# Tuning a helical minibinder against ribosomal protein uL24

An arginine on a strand, flanked by an asparagine and a proline, marks this site on the large ribosomal subunit protein uL24 from Moorella thermoacetica. Every structure and outcome below was computed, and none was measured.

Target sequence: MATPRVHVKKGDTVMVITGKDAGKKGKVLSVEPARGRVVVEGVNIVKRHTRPTQKMPQGGIIEKEAPVASSNVMLFCNKCNRPTRIGRQILADGTKTRVCKKCGEVID

Starting binder: MSHKKFKKKMKDLIEMLEDLNKIFERGPKNPESLKEFIEMYKSFLNDFDNLEKMVDKEKEKRKIRKAKKELKKFIKELEKEQ

Computed backbone of the complex, before any changes:
């Protein structure tokens, strides 16, 4: 299954690079690799009306992060204090690891 | 450092600035956002300073200093808009 891949992982800090939320930073809350999407804290907040309950008979409005395309975010390197492109470093055993292309810091 | 390594590091820094410029152009222009972008642009001054320390050739140093001067001018223009 040649599915879309996301370049970021849960827990990464990212910055939105386009759209209404451009310039916002947030931690990746989840990834949807099959759809090429990510959910980022504080990004793409949508309002959802909840069903009425006995305690709240009119229902309520909750705000929740909706997914955005992974191509709309860049990894944010805390050491460089900027959005950065992901480079790769090949370890001695031939496996690749993600690094900040600017400073070379390993990103787990 | 070798001239080839200098060219790669300089190219990478310029590409990162271009990426930041695109994000800045597309994002909101409120005072809080502007302050954050100014700090990010200032971090590139530190990067150019560090690169300048790593090169020995005066021609390469002048290239870095020119980029720094242009960036400092841009940052000052942004600070006037605060």
């Amino acid at each position: 299954m040649a599915t879309p891949r996301v370049h970021v992982k849960k827990g990464d800090t990212v910055m939105v690079i386009t759209g209404k939320d451009a310039g916002k930073k947030g931690k990746v809350l989840s990834v949807e690799p099959a759809r090429g999407r990510v959910v980022v804290e504080g990004v793409n907040i949508v309002k959802r009306h909840t069903r009425p309950t006995q305690k709240m008979p009119q229902g309520g409005i909750i705000e929740k992060e909706a997914p955005v395309a992974s191509s709309n975010v860049m990894l944010f390197c805390n050491k460089c204090n900027r959005p950065t492109r992901i480079g790769r470093q090949i370890l001695a055993d031939g496996t690749k690891t993600r690094v900040c292309k600017k400073c070379g810091e390993v990103i787990d | 450092m070798s001239h080839k390594k200098f060219k790669k590091k300089m190219k990478d820094l310029i590409e990162m600035l271009e990426d930041l410029n695109k994000i800045f152009e597309r994002g909101p222009k409120n005072p809080e956002s502007l302050k954050e972008f100014i700090e990010m642009y200032k971090s590139f001054l530190n990067d150019f300073d560090n690169l300048e320390k790593m090169v020995d050739k005066e021609k390469e140093k002048r290239k870095i200093r020119k980029a720094k001067k242009e960036l400092k001018k841009f940052i000052k223009e942004l600070e006037k808009e605060q």

That arginine, target R82, met binder S43, F44 and D47 on helix 2, while binder M40 lay against target M15. From helix 1, L20 and I23 covered target P83, and E15 and D19 paired with target R85. Each trial mutated the template, meaning the best binder so far.

## Trial 1: D19E

Binder D19 formed a salt bridge with target R85. Lengthening it left the prediction level and the template unchanged. E19 only grazed R85, but new contacts elsewhere, including a bridge from binder E36 to target K25, may have compensated.

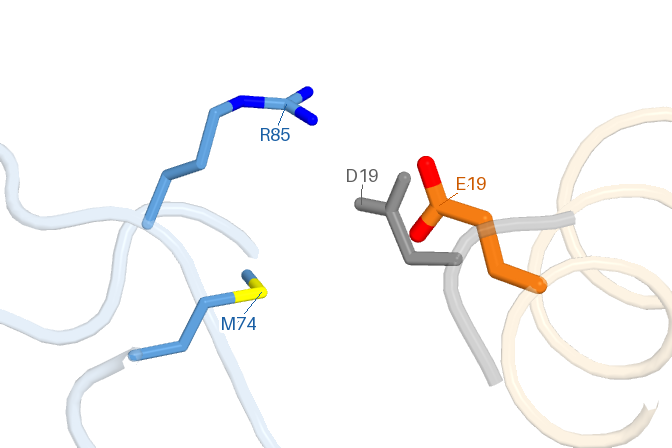
D19E beside target M74 and R85, with the old side chain gray, the new one orange and target residues blue. Each close-up shows one of several predicted models, with close polar atoms joined by dashes; the text goes by what most predictions agree on, which may be fewer bonds.

## Trial 2: M40V

On helix 2, M40 rested against target M15. The valine variant came out far behind in the prediction. It had no reliable placement, perhaps because a short, branched side chain cannot reach that hydrophobic partner and suits a helix poorly.

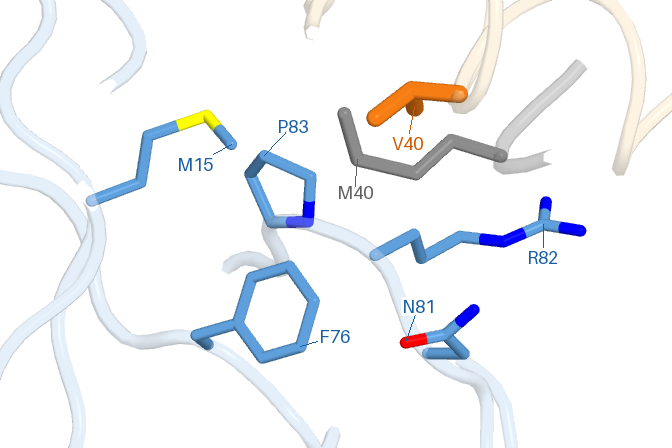
M40V with target M15, F76, N81, R82 and P83.

## Trial 3: E39N+M40Y+S43K

Binder E39 brushed target N81, M40 met target M15, and S43 hydrogen-bonded to target R82. Together the mutations fell behind the template. No dependable complex emerged, so the loss could not be traced to any one of them.

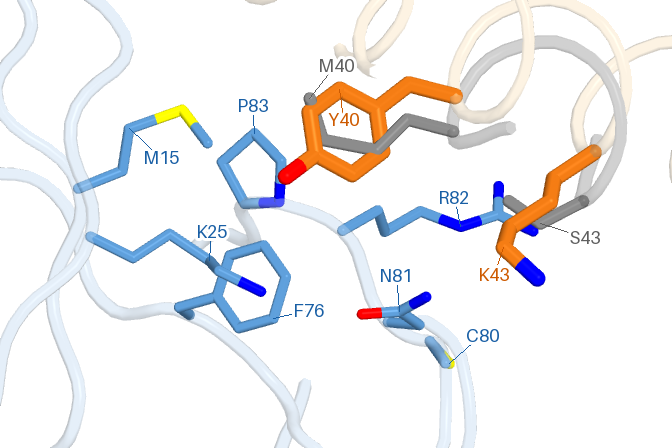
M40Y and S43K near target M15, F76, N81 and R82.

## Trial 4: F37S+F44E+D47Y

Binder F37 skimmed target G23, F44 leaned on target R82, and D47 bridged target R82 and K102. The prediction put this variant far behind. Its docking was uncertain; removing an acid between two positive groups was one plausible cause.

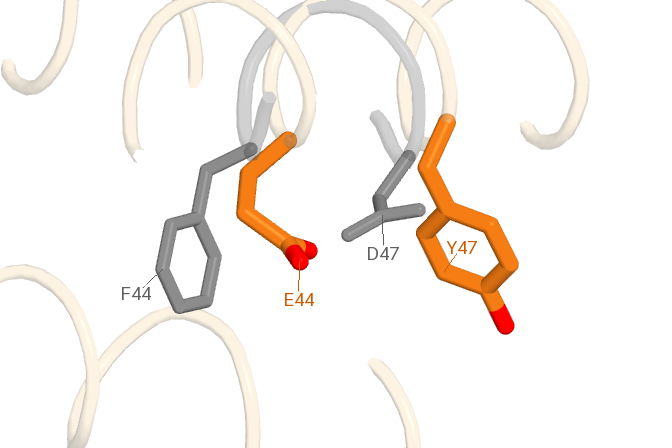
D47Y and F44E, with the old binder overlaid on the new pose and no target residue near enough to draw.

## Trial 5: E39K

Binder E39 made only glancing contact with target N81. Reversing its charge came out about even and was not kept. K39 stayed just as peripheral, suggesting that charge mattered little here.

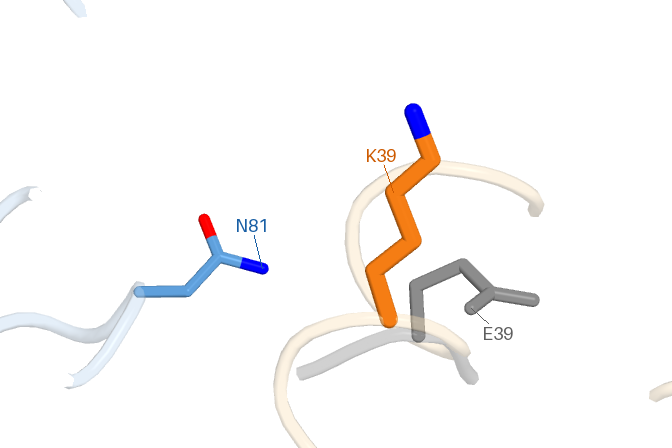
E39K next to target N81.

## Trial 6: S43D

Binder S43 shared a hydrogen bond with target R82. Aspartate probably came out behind. Although an acid might seem suited to arginine, D43 hardly reached target C80, N81 or R82, and binder M40 lost target M15. Either loss may have contributed.

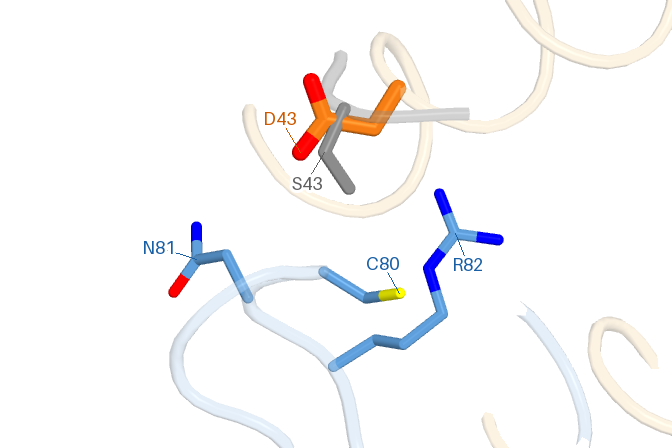
S43D alongside target C80, N81 and R82.

## Trial 7: M16D+K22Y+M40I

Binder M16 lay along target K102 and M40 against target M15, while K22 had no steady partner. This combination landed far behind in the prediction. The pose was unreliable, possibly because both long, nonpolar methionines were gone.

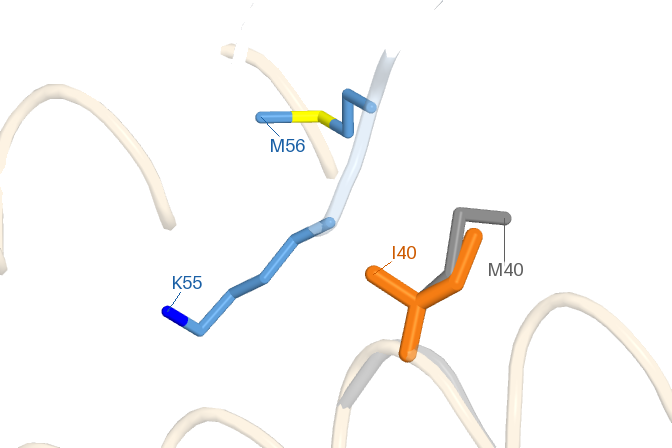
M40I with target K55 and M56, the old binder overlaid on the new pose.

## Trial 8: S43V+F44W

Binder S43 and F44 both engaged target R82, by hydrogen bonding and packing respectively. The pair came out behind. With no trustworthy pose, a missing hydroxyl and crowding around the arginine remained only guesses.

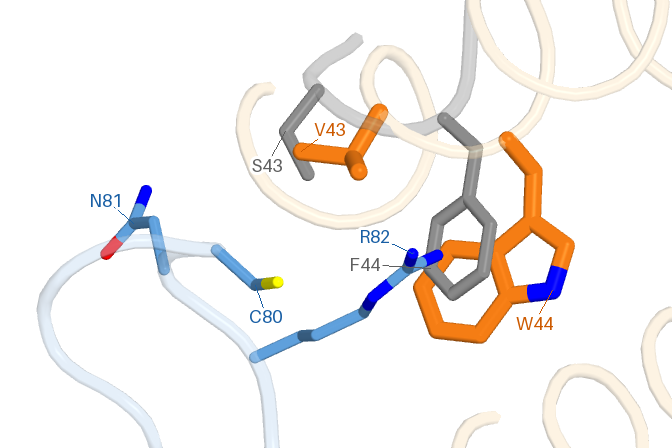
S43V and F44W by target C80, N81 and R82.

## Trial 9: K22R+G27A+F44S

Binder K22 lacked a steady contact, loop residue G27 grazed target A22, and F44 pressed on target R82. This variant came out far ahead in the prediction and became the template.

Binder A27 now nestled against target A22, and S44 took over the hydrogen bond to R82 from S43. Binder M16 also reached R82, and M40 reached target N81. A well-placed methyl and a small polar partner for the arginine plausibly outweighed binder R22 sitting near the like-charged target R85, though no mutation was tested alone.

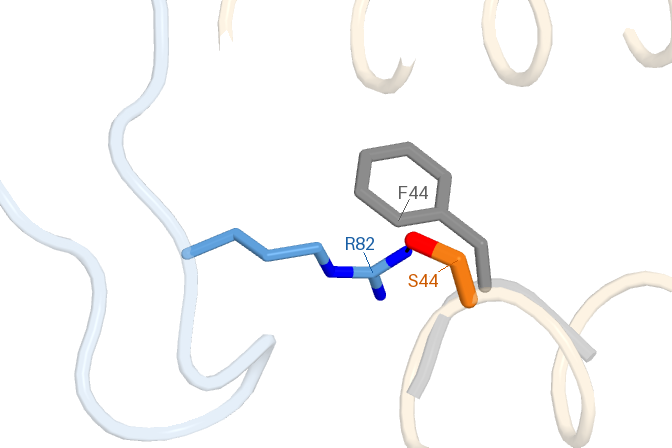
F44S facing target R82.

## Trial 10: L13Y+R26K

On helix 1, L13 touched target K102 and R26 touched target T18. The prediction placed the pair ahead, and both were carried forward. Y13 kept its contact, K26 added a hydrogen bond to T18, and binder E15 gained bridges to target R85 and K101. The added polar contacts may have helped, but the credit could not be divided.

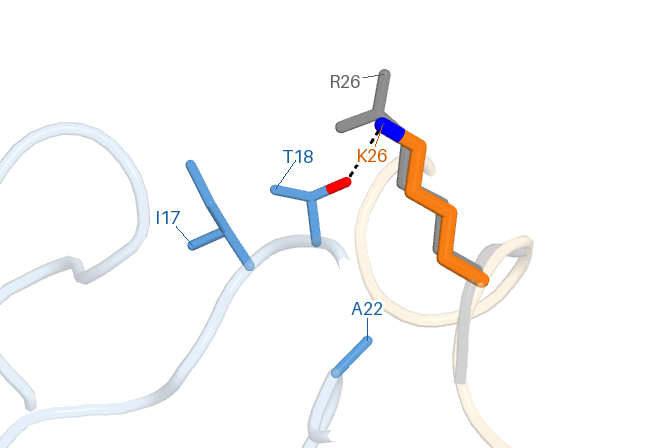
R26K near target I17, T18 and A22.

## Trial 11: M16D+M40I+S43E

By now binder M40 spanned target M15, F76, N81 and R82. Binder M16 and S43 also touched R82, with M16 reaching target K102 too. The result fell far behind the template. D16 gained a bridge to K102 and E43 met N81, but I40 contacted only target R82 and P83. The new charge pair apparently could not repay the lost hydrophobic packing.

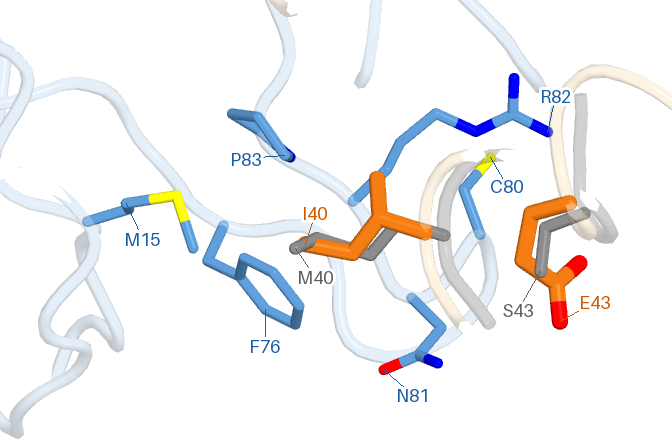
M40I and S43E among target M15, F76, N81, R82 and P83.

## Trial 12: Y13L+E36R+K63R

Binder Y13 rested on target K102, whereas E36 on helix 2 and K63 on helix 3 had no lasting partners. This set came out behind. L13 still met K102 and R36 hydrogen-bonded to the backbone of target G23, while binder E15 lost its bridges. These mixed changes pointed to no single cause.

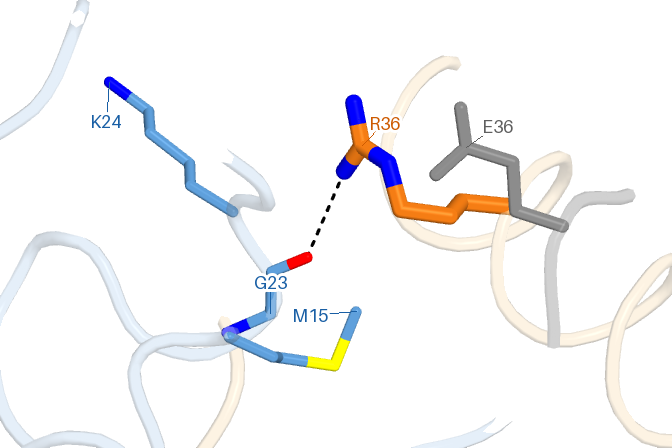
E36R with target M15, G23 and K24.

## Trial 13: D12E+A27V+S44F

Binder D12 brushed target K101, A27 sat against target A22, and S44 hydrogen-bonded to target R82. In the prediction, the variant finished far behind. E12 had no steady contact, V27 still met A22, and F44 lay on R82 as the hydrogen bond returned to binder S43. As in trial 9, this hinted that alanine at 27, serine at 44, or both were valuable.

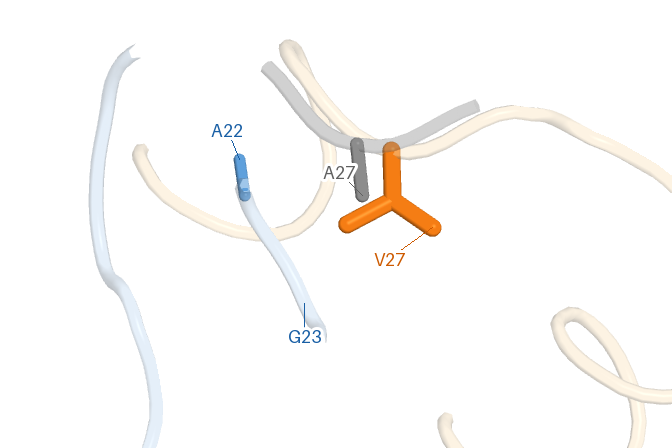
A27V beside target A22 and G23.

## Trial 14: E39S

Binder E39 still scarcely reached target N81. Serine came out ahead and joined the template. S39 hydrogen-bonded to N81 through both backbone and side chain. Since lysine had changed little here, a short hydroxyl matched to the asparagine's amide probably mattered more than removing negative charge.

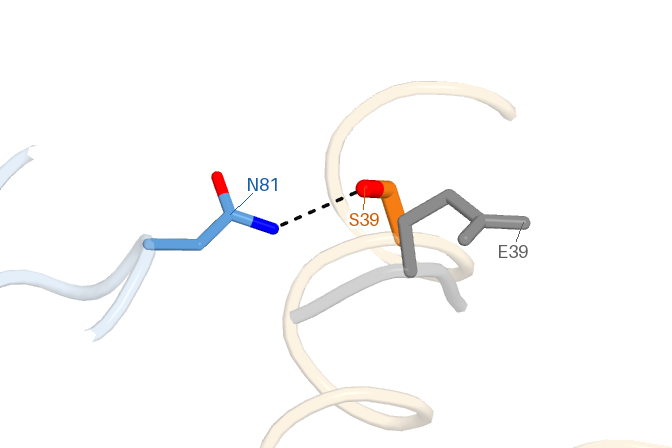
E39S next to target N81.

## Trial 15: M40Y

Binder M40 lay across target M15, F76, N81 and R82. Tyrosine drew level in the prediction, so methionine stayed. Y40 retained M15, F76 and N81, suggesting that an aromatic ring could supply the reach that valine lacked.

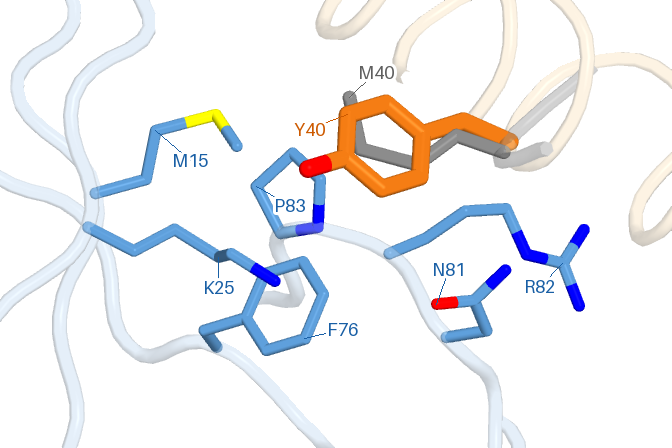
M40Y amid target M15, F76, N81 and R82.

## Trial 16: E15R

Binder E15 lay against target R85 and formed a salt bridge with it. The reversal came out about even and was not adopted. R15 still rested on R85 despite their like charges, so this bridge seemed dispensable.

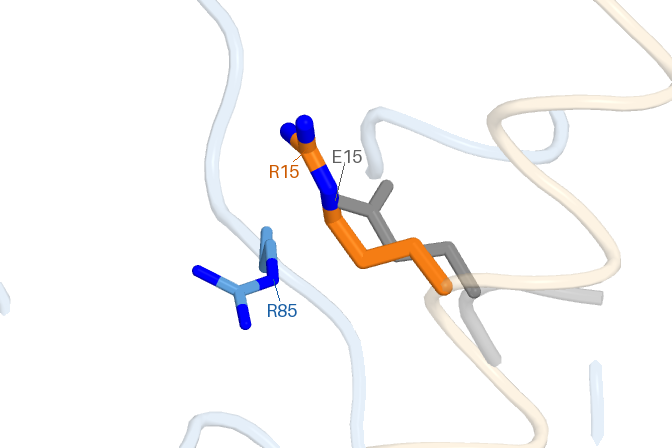
E15R opposite target R85.

## Trial 17: E15W+A27L+M40E

Binder E15 paired with target R85, A27 met target A22, and M40 covered the patch around target M15 and F76. These mutations left the design far behind, without a credible pose. Placing a charge on that nonpolar patch was a likely, though unisolated, cause.

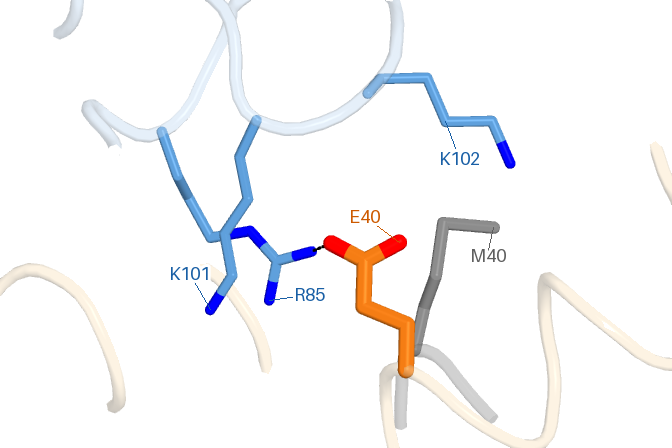
M40E with target R85, K101 and K102, the old binder overlaid on the new pose.

## Trial 18: M16K+L20M+M40S

Binder M16 touched target R82 and K102, L20 sat on target P83, and M40 covered target M15 and F76. The prediction put the trio far behind. No reliable complex resulted, perhaps because lysine faced positive neighbours and serine was too small for the patch.

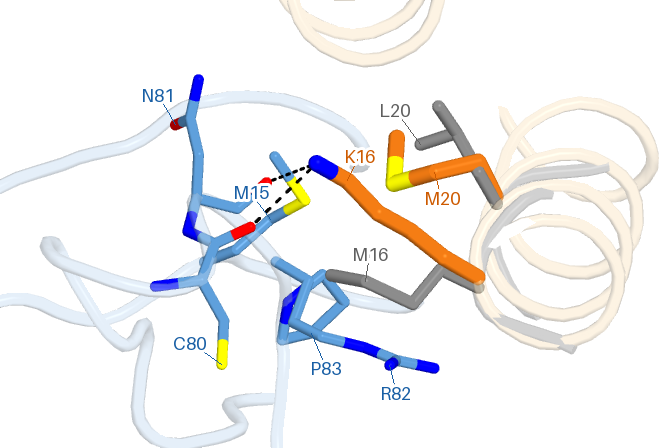
M16K and L20M near target M15, R82 and P83, the old binder overlaid on the new pose.

## Trial 19: L20W+A27F+S39H

Binder L20 met target P83, A27 met target A22, and S39 hydrogen-bonded to target N81. Enlarging all three came out far behind. The binder could not be placed with confidence, and crowding was a reasonable guess at why.

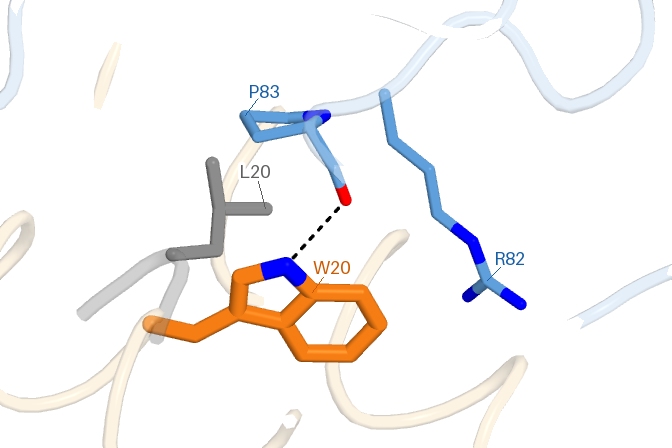
L20W beside target R82 and P83.

## What this target wants from a binder

The best design came from trial 14, carried L13Y+K22R+R26K+G27A+E39S+F44S, and came out far ahead of the start, with a confidently predicted interface.

Final binder: MSHKKFKKKMKDYIEMLEDLNRIFEKAPKNPESLKEFISMYKSSLNDFDNLEKMVDKEKEKRKIRKAKKELKKFIKELEKEQ

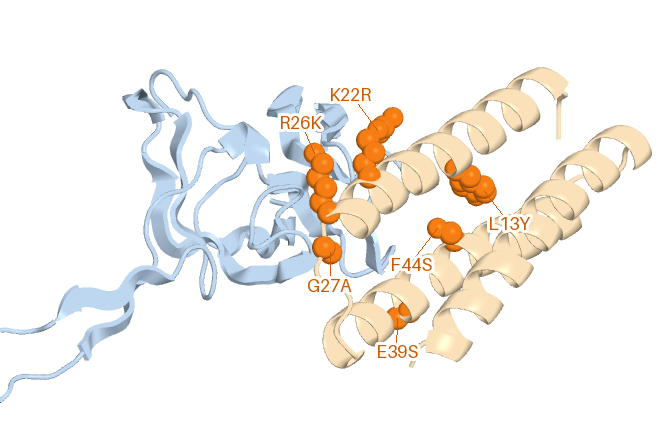
The whole final complex, with the target pale blue, the binder pale orange and side chains that differ from the start as orange spheres.

The predictions favored a nonpolar core: methionine or tyrosine at binder position 40 to reach target M15 and F76, L20 and I23 over target P83, and M16 along target R82 and K102.

Around it they favored short polar side chains, with serines at binder 39, 43 and 44 serving target N81 and R82, and D47 bridging target R82 and K102. At the edges, the favored design placed A27 against target A22, K26 by target T18 and Y13 on target K102. Of the retained mutations, only E39S was tested alone.

The predictions disfavored valine at binder 40, probably aspartate at 43, and combinations that shortened or charged 40, charged 16, or put bulky residues at 20, 27 or 44. Changes to the acids facing target R85 made little difference, so even on this positively charged surface, close packing and well-placed hydrogen bonds appeared to count for more than extra salt bridges.